Improving an antibody Fv against a phage tail assembly chaperone, one change at a time

The target is a phage tail assembly chaperone protein from an uncultured Caudovirales phage, a protein of the kind that helps phage tails assemble. The binder is an antibody Fv, a heavy and a light variable domain, written here with the prefixes H: and L:. Every structure and every binding outcome below is a model's prediction, not a laboratory finding. Numbering simply runs along each chain and follows no antibody numbering scheme.

Target sequence: MAIVYLEDGRLADQFVMGSEPYVLSDSLVMQPEDYALLTPEAIAAMKQARYDNWYAFITAPRPDPLPEDVSAGLPSEESSVVEV

Starting design: VH: QVQLVQSGAEVKKPGSSVKVSCKASGGTFDNFNISWVRQAPGQGLEWMGWIIPTLGTTNYAQKFQGRVIITADESSNTAYMELNSLKSEDTAVYYCAKVFLYYDSSGNYGYYYFLYIWGQGTMVTVSS VL: DIVLTQTPLSLPVSLGDQASISCRSSQSLLDSDGNSYLHWYLQKPGQSPKLLIYKVSNLASGVPDRFSGSGSGTDFTLKISRVEAEDLGVYFCSQSTRGPRTTFGAGTKLELK

Co-folded model of the target and the binder:
């Protein structure tokens, strides 16, 4: 856990939660004055909510993508065609 | 077609910080999931972390935890990577890449984590 | 962390040769959904990496069919049936299992003899 300030003056409270293979290494980013108003319990709850939301998202069943939805930089020059 | 355009090259002194931007432009950018990967000269690829703004989460590689902060501004479709306490070993090209997140027509989705659109890279040189 | 070991690190070829590149994982990449999240990228000199193959064997849109991928569990292979000049560069395998941490192999340089 580390408190770091961004170039724009916002505070980042860095944290790690979970166990392998489901480890989240994240940060809470906000204005320093907002952070100062939070209790330790509120901060812990925010971090737990981040983990729970992330875990639920990454463990949800995944639909197979259609092949055409996966485009890439190609070995051929024709890969530069733009579609909208 | 979505393109990722990164900020220009930077020369930094040891102990300073660098902030690299990555802006999505062109086409529709339906989810703003960005990963950062660096490559030291003549070396391989090293994953640094990623951001999923719709979940409000980031995830950092253990090696960079404590030194890297990844943020996003969804209104401008721009992600930022800020690396502090720079050392000469941080001299590298820094890439952003879009993480593939698939949605079906019913709104179900899943992470696939592969990096399908890459920015052009930003050279950061750290020298005294 | 999952370690990906690529062999060979350098693969000299003549144009028209068949090429084969191996990626071995320190642990199984098989997910509970039956898929293995092993991907391949090509980086040409002075360029960003480009996705070639996702989930072992799926060609990204616009990748020529002379490329193929195969494998399961811990052992994966990328093959090029007939090497062309535009195929030269460094090939990286990558894993993206359900954990958030992505890793890359060290790369295989495909180069002319």
């Amino acid at each position: 856990m580390a408190i770091v300030y961004l170039e724009d003056g916002r505070l980042a409270d860095q944290f790690v939660m979970g166990s392998e293979p489901y480890v989240l290494s994240d940060s809470l980013v906000m204005q320093p004055e907002d952070y100062a108003l939070l209790t330790p319990e509120a901060i812990a709850a925010m971090k737990q909510a981040r983990y729970d939301n992330w875990y639920a998202f990454i463990t949800a069943p995944r639909p197979d993508p259609l092949p055409e939805d996966v485009s890439a930089g190609l070995p051929s020059e024709e890969s530069s065609v733009v579609e909208v | 077609q979505v393109q990722l355009v990164q900020s220009g090259a930077e020369v930094k002194k040891p102990g300073s910080s660098v902030k690299v931007s990555c802006k999505a432009s062109g086409g529709t950018f339906d989810n703003f999931n960005i990963s950062w990967v660096r490559q030291a000269p003549g070396q391989g690829l090293e994953w640094m972390g990623w951001i999923i703004p719709t979940l409000g989460t980031t995830n950092y590689a253990q090696k960079f935890q404590g030194r890297v902060i990844i943020t996003a501004d969804e209104s401008s479709n721009t992600a930022y990577m800020e690396l502090n306490s720079l050392k000469s070993e941080d001299t590298a090209v820094y890439y952003c890449a879009k993480v593939f997140l698939y949605y079906d027509s019913s709104g179900n989705y899943g992470y696939y984590y592969f990096l399908y659109i890459w920015g052009q890279g930003t050279m950061v040189t750290v020298s005294s | 962390d999952i370690v990906l070991t690529q062999t060979p690190l350098s693969l000299p070829v003549s144009l028209g040769d068949q090429a084969s590149i191996s990626c071995r994982s320190s642990q199984s990449l098989l997910d509970s959904d039956g898929n293995s999240y092993l991907h391949w990228y090509l980086q040409k000199p002075g360029q960003s990496p480009k996705l070639l193959i996702y989930k072992v064997s799926n060609l990204a849109s616009g990748v020529p069919d002379r490329f193929s991928g195969s494998g399961s569990g811990t052992d994966f292979t990328l093959k090029i049936s007939r090497v062309e000049a535009e195929d030269l560069g460094v090939y990286f395998c990558s894993q993206s299992t359900r954990g958030p941490r992505t890793t890359f192999g060290a790369g295989t340089k495909l180069e002319l003899k």

In the modelled complex, the heavy chain does much of the contacting. Its CDR-H2 runs beside target residues Val23 to Ser27, where H:Asn59 hydrogen-bonds to the target backbone and H:Thr58 to Asp26. Nearby, H:Leu55 rests against target Phe57. Framework residues extend this contact: H:Lys19 forms a salt bridge with target Glu7, and H:Ile69 covers Leu6, Ala12 and Gln14. The long CDR-H3 brings several tyrosines to target Phe57, Arg62 and the prolines around Pro63. The light chain adds charged and polar contacts, including a salt bridge from L:Asp31 to target Arg62. Each trial below alters the best design so far, called the template, and a change is kept only if the prediction improves.

Trial 1 makes the change H:L101Y. H:Leu101 sits in CDR-H3 and only grazes target Phe57. The swap offers a larger, aromatic side chain with a hydroxyl group. The modified design ranks about level with the template, so leucine stays. H:Tyr101 also does no more than graze Phe57, and the extra size seems to find nothing new to hold.

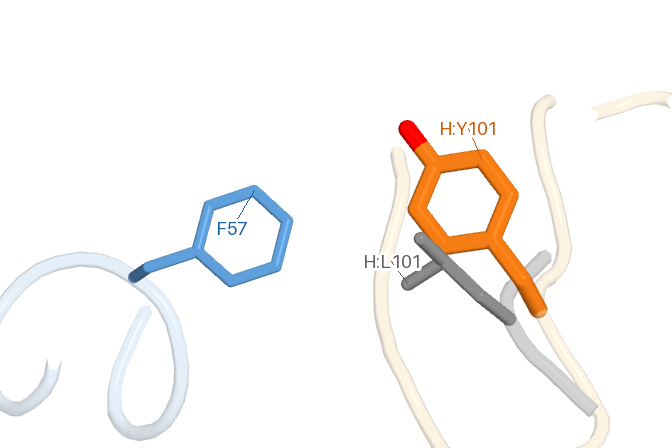
H:L101Y, with the old leucine in gray, the new tyrosine in orange and target Phe57 in blue. Throughout, dashed lines are the polar contacts of just the one model drawn; only those that persist from model to model count as bonds in the text.

Trial 2 combines two changes, H:G56N in CDR-H2 and H:S105D in CDR-H3. H:Gly56 has no side chain to offer, but its backbone hydrogen-bonds to target Arg50. H:Ser105 has no steady contact with the target. The pair is a better predicted binder than the starting design, and both changes enter the template. H:Asn56 keeps the backbone bond and adds a side-chain hydrogen bond to Arg50, while H:Asp105 still touches nothing steadily. The backbone of H:Leu55 also gains a hydrogen bond to target Asn53, and H:Asn59 loses its bond to the backbone of Ser25. The polar asparagine is a plausible source of the gain, but the two changes are not tested apart.

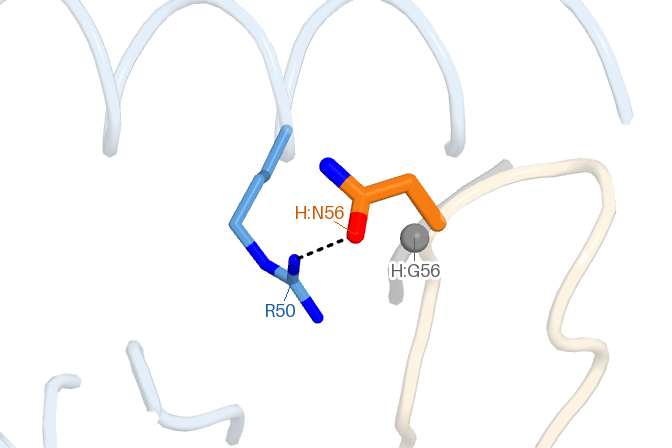
H:G56N in CDR-H2, drawn with target Arg50.

Trial 3 returns to position 105 with H:D105W, replacing a small acid with a bulky aromatic. H:Asp105 has no steady target contact to lose. Predicted binding is essentially unchanged, and aspartate remains. H:Trp105 finds no steady contact either. Around it, H:Asn59 regains its bond to the Ser25 backbone, while H:Asp104, H:Tyr112 and H:Phe114 lose packing against Pro63, Arg62 and Val70 respectively. The position appears to tolerate very different side chains, probably because neither one engages the target.

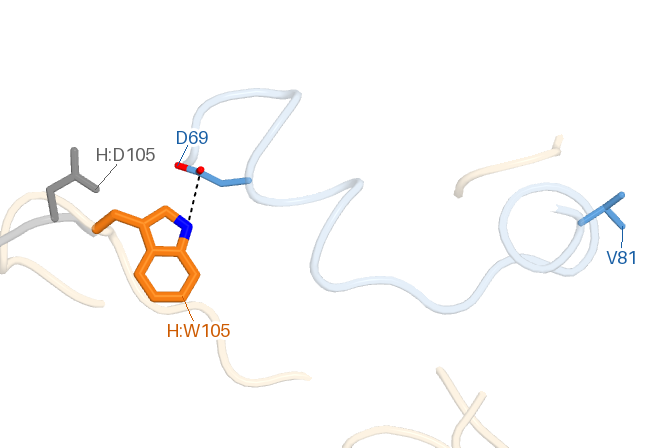
H:D105W in CDR-H3, drawn with target Asp69 and Val81.

Trial 4 makes the change H:N59H in CDR-H2. In the template, H:Asn59 lies against target Leu24. Predicted affinity increases, and histidine joins the template. H:His59 keeps the contact with Leu24, reaches target Trp54 as well, and hydrogen-bonds to it. A backbone bond from H:Val68 to target Gln14 disappears. An aromatic ring that can also hydrogen-bond is a natural partner for tryptophan, which likely explains the improvement.

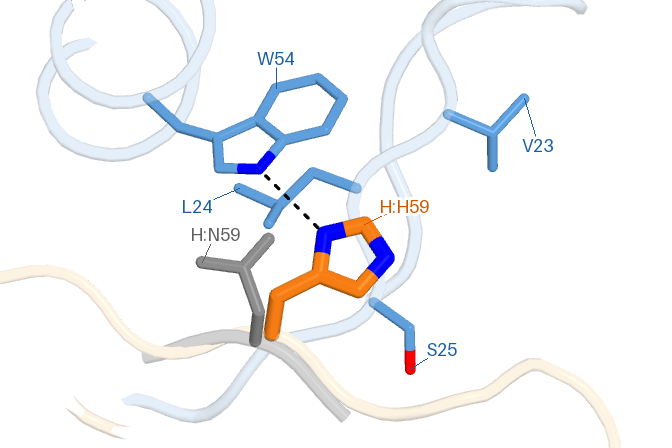
H:N59H, drawn with target Val23, Leu24, Ser25 and Trp54.

Trial 5 turns to the light chain with L:S61W in CDR-L2. The backbone of L:Ser61 hydrogen-bonds to the backbone of target Val70. The new design ranks neither clearly higher nor lower, and serine is retained. L:Trp61 rests against target Pro75, but the backbone bond to Val70 is gone; elsewhere, H:Tyr102 now packs against Asp69. The new nonpolar contact may simply offset the lost hydrogen bond.

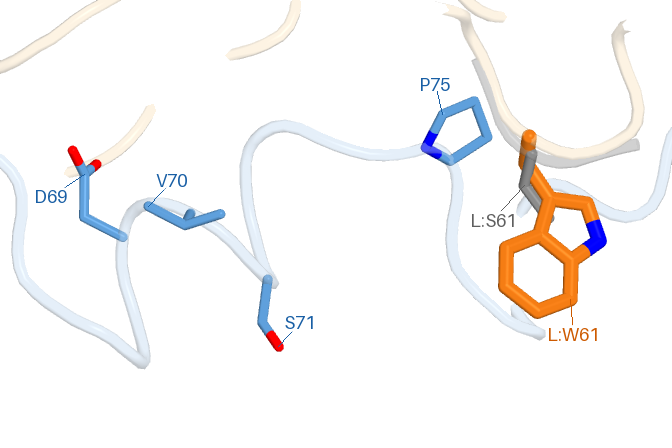
L:S61W, drawn with target Asp69, Val70, Ser71 and Pro75.

Trial 6 makes the change L:S96Y in CDR-L3, where L:Ser96 lightly meets target Arg62. The outcome is again close to a tie, and the template does not change. L:Tyr96 makes only slight contact with Ile58 and Arg62. Farther away, H:Lys19 exchanges its salt bridge with Glu7 for one with Asp8, which leaves it near the like-charged Arg10, and H:Leu101 settles against Phe57. The added ring seems to gain too little contact to matter.

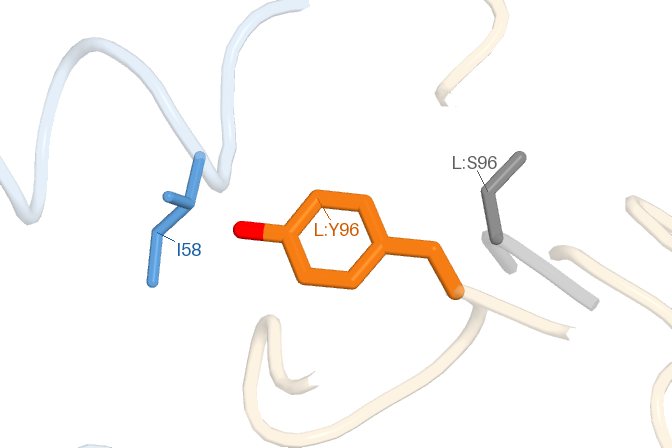
L:S96Y in CDR-L3, drawn with target Ile58.

Trial 7 tries a flexible, nonpolar side chain at the same place, L:S96M. The serine still has just its slight contact with target Arg62. Predicted binding holds steady, and serine stays once more. L:Met96 has no steady target contact. Other contacts rearrange: H:Lys98 and H:Tyr116 gain polar links to target Glu83 and H:Leu101 packs on Phe57, while H:Thr58 loses its hydrogen bond to Arg50 and H:His59 its packing on Trp54. These gains and losses may balance, though the contacts do not prove it.

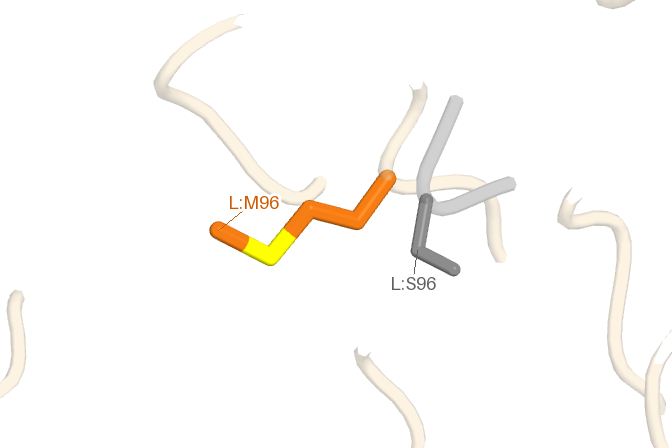
L:S96M in CDR-L3, where no target residue is close enough to be drawn.

Trial 8 pairs H:T58I in CDR-H2 with L:G99H in CDR-L3. H:Thr58 hydrogen-bonds to target Asp26 and Arg50, and L:Gly99 skims Ile58. The double change is predicted to bind far worse, so neither is kept. H:Ile58 has only loose contact with Leu24, Ser25, Asp26 and Arg50, although L:His99 does pack against Ile58. Isoleucine's side chain cannot hydrogen-bond to these charged neighbors, a likely part of the drop, but the pairing leaves the blame unsettled.

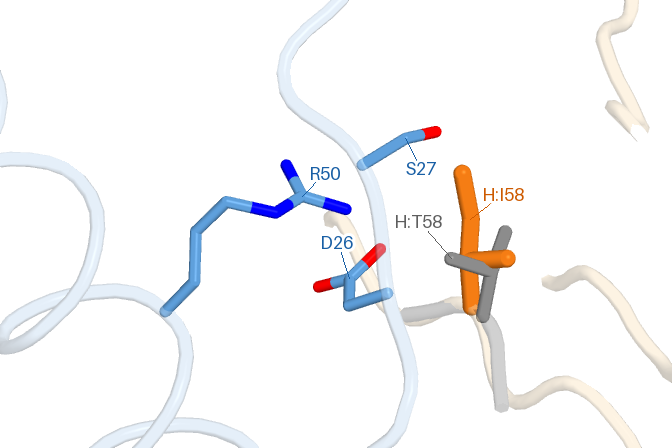
H:T58I, drawn with target Asp26, Ser27 and Arg50.

Trial 9 pairs H:T58N with L:Y37S in CDR-L1. The threonine makes the same bonds to target Asp26 and Arg50, while L:Tyr37 both packs on Arg62 and hydrogen-bonds to it. Here too the predicted loss is large, and the template stands. The binder shifts on the target. H:Asn58 keeps a bond to Asp26 only through its backbone, and L:Ser37 just brushes Arg62. H:Thr57 gains a bond to Asp26 and H:Phe100 packs on Pro75, but the backbone bond from H:Leu55 to Asn53 is lost. Weakened contacts at both changed positions fit the decline, and their shares cannot be separated.

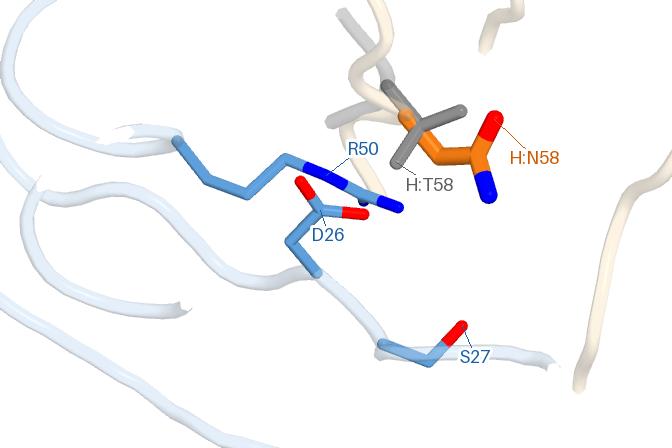
H:T58N, drawn with target Asp26, Ser27 and Arg50.

Trial 10 makes the change H:Y116W, late in CDR-H3. H:Tyr116 has light contact with target Val70, Ser71, Ala72 and Gly73. The variant scarcely moves in the ranking, and tyrosine remains. H:Trp116 hydrogen-bonds to Ser71, and H:Tyr102, H:Tyr103 and H:Tyr112 pick up packing on Pro65, Val82 and Pro65 in turn. Against that, L:Tyr37 loses its hydrogen bond to Arg62, which may cancel some of the benefit.

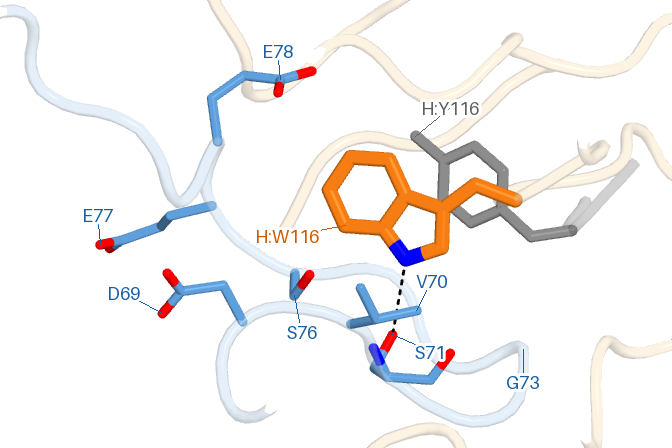
H:Y116W, drawn with target Asp69, Val70, Ser71, Gly73, Ser76, Glu77 and Glu78.

Trial 11 makes the change H:T57I in CDR-H2. H:Thr57 sits close to target Arg50, Asn53 and Trp54 without firm contact. The change is predicted to boost binding, and isoleucine enters the template. The pose shifts, and H:Ile57 now packs against Phe57. The hydrogen bonds from H:Asn56 to Arg50 and from H:Thr58 to Asp26 are lost. A nonpolar side chain against an aromatic one is a good match, and it probably outweighs those losses.

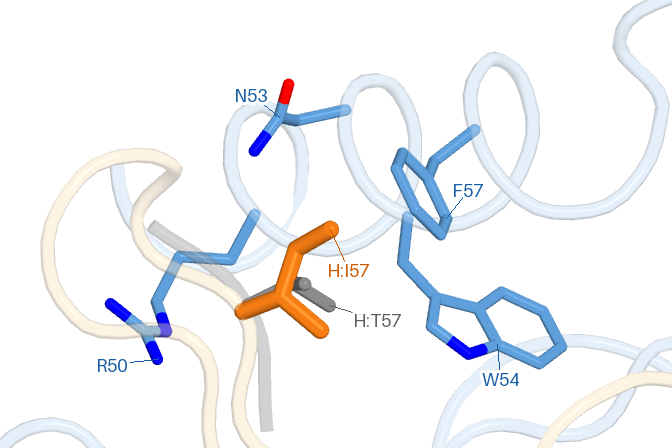
H:T57I, drawn with target Arg50, Asn53, Trp54 and Phe57.

Trial 12 makes the change L:G99P in CDR-L3. In the current template, L:Gly99 has no steady target contact. The prediction shows no real difference, so glycine is kept. L:Pro99 packs on target Pro21 and Tyr22 as the pose shifts, and H:Tyr102 gains contacts with Pro65 and Asp69. Yet L:Asp31 and L:Asp33 both lose their salt bridges with Arg62, and H:Tyr113 leaves Phe57. New nonpolar contact may be paid for in lost charge pairing.

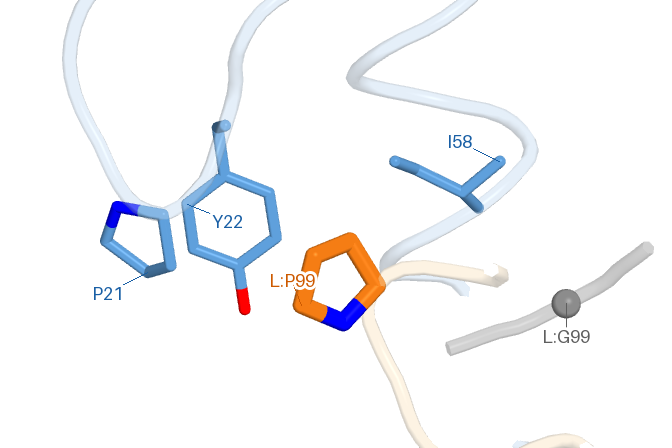
L:G99P, with the old binder laid onto the new pose, drawn with target Pro21, Tyr22 and Ile58.

Trial 13 makes the change H:G110P in CDR-H3, where H:Gly110 passes close to target Pro63. The result is on a par with the template, which keeps glycine. H:Pro110 packs on Phe57 in a shifted pose, H:Tyr109 leans on Ala56 and Ala60, and the backbone of L:Ser96 bonds to Arg62. L:Asp33 loses its salt bridge with Arg62. The contacts alone do not explain why these gains fail to register.

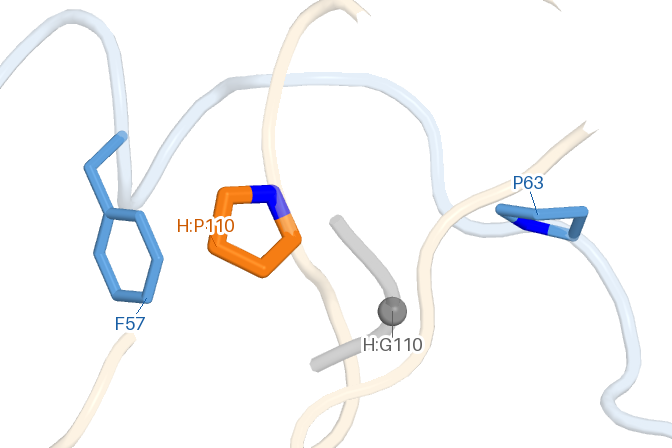
H:G110P, drawn with target Phe57 and Pro63.

Trial 14 makes the change L:N35Y in CDR-L1. L:Asn35 has no steady contact with the target. Predicted affinity stays about where it was, and asparagine remains. L:Tyr35 merely grazes Pro65, so its aromatic ring is probably too lightly engaged to help.

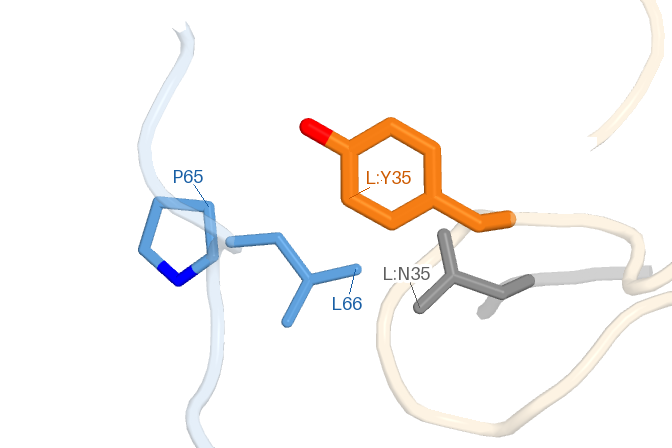
L:N35Y in CDR-L1, drawn with target Pro65 and Leu66.

Trial 15 makes the change L:L59I in CDR-L2, a swap between two nonpolar side chains of the same size. L:Leu59 does not contact the target steadily. The two designs are near equals in the ranking, and leucine stays. L:Ile59 makes no steady contact either. The pose shifts and H:Tyr113 loses its packing on Phe57, but so conservative a swap away from the target would be expected to matter little.

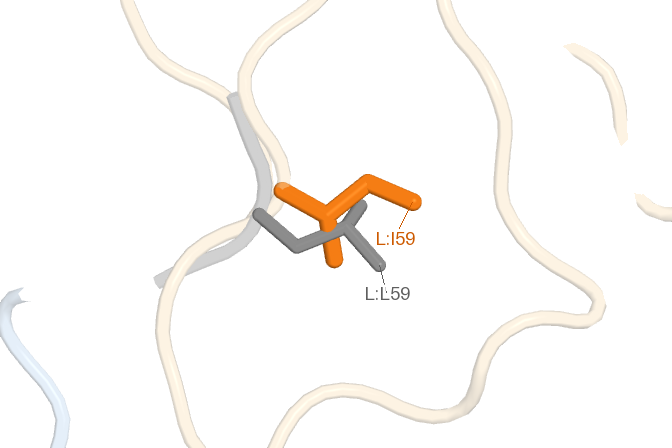
L:L59I in CDR-L2, where no target residue is close enough to be drawn.

Trial 16 makes the change L:R101N in CDR-L3. L:Arg101 forms a salt bridge with target Glu20. Predicted binding barely responds, and arginine is retained. L:Asn101, which carries no charge, has no steady contact, and the salt bridge from L:Asp33 to Arg62 also goes. This charge pair seems to contribute little on its own, perhaps because it lies at a tolerant part of the interface.

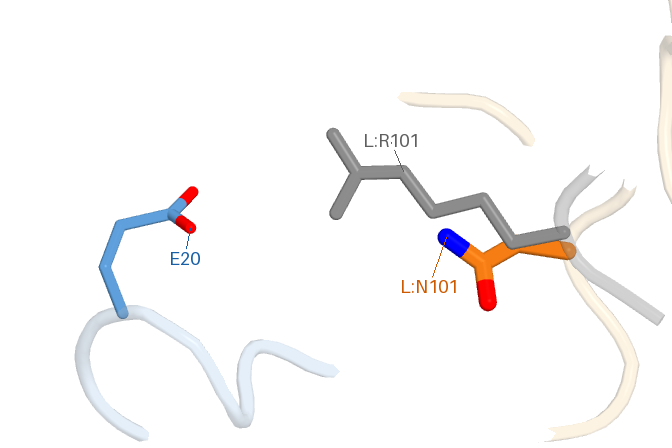
L:R101N in CDR-L3, drawn with target Glu20.

The best design is therefore the one from trial 11, carrying H:G56N, H:T57I, H:N59H and H:S105D. It ranks far higher than the starting design in predicted binding, and its modelled interface is confident.

Final design: VH: QVQLVQSGAEVKKPGSSVKVSCKASGGTFDNFNISWVRQAPGQGLEWMGWIIPTLNITHYAQKFQGRVIITADESSNTAYMELNSLKSEDTAVYYCAKVFLYYDDSGNYGYYYFLYIWGQGTMVTVSS VL: DIVLTQTPLSLPVSLGDQASISCRSSQSLLDSDGNSYLHWYLQKPGQSPKLLIYKVSNLASGVPDRFSGSGSGTDFTLKISRVEAEDLGVYFCSQSTRGPRTTFGAGTKLELK

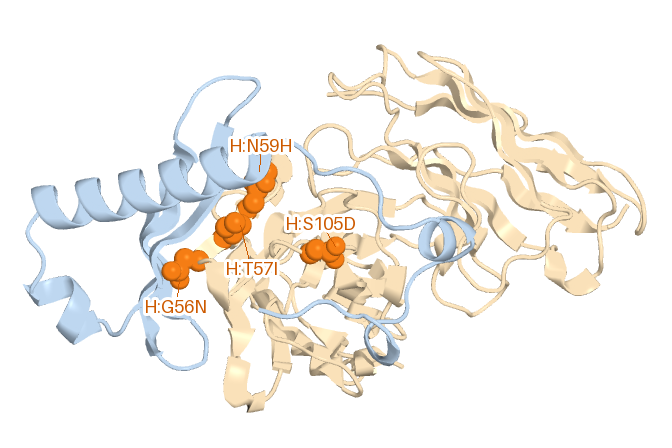
The whole final complex, with the target in pale blue, the binder in pale orange and the side chains that differ from the start as orange spheres.

What the predictions favor is a well-fitted CDR-H2. Position H:57 wants a nonpolar side chain that can pack on target Phe57, and H:59 favors an aromatic one that can also hydrogen-bond, as histidine does with Trp54. At H:56, a polar side chain near Arg50 looks useful, but its benefit was seen only alongside H:S105D, and its side-chain bond is absent from the final model. Threonine at H:58 is best left alone: isoleucine and asparagine both came with large predicted losses, though each was paired with a light-chain change. For the same reason, L:Tyr37, which engages Arg62, deserves caution rather than certainty.

Around that core, the final model keeps CDR-H3 tyrosines near Phe57 and Arg62, L:Asp31 and L:Asp33 paired with Arg62, and H:Lys19 paired with Glu7. Positions H:101, H:105, L:35, L:59 and L:96 tolerated the changes tried, with no predicted gain. A larger side chain, or even a new contact, is not enough if it disturbs others. The pattern to avoid is giving up polar contacts with Asp26, Arg50 or Arg62 without something equally good in return.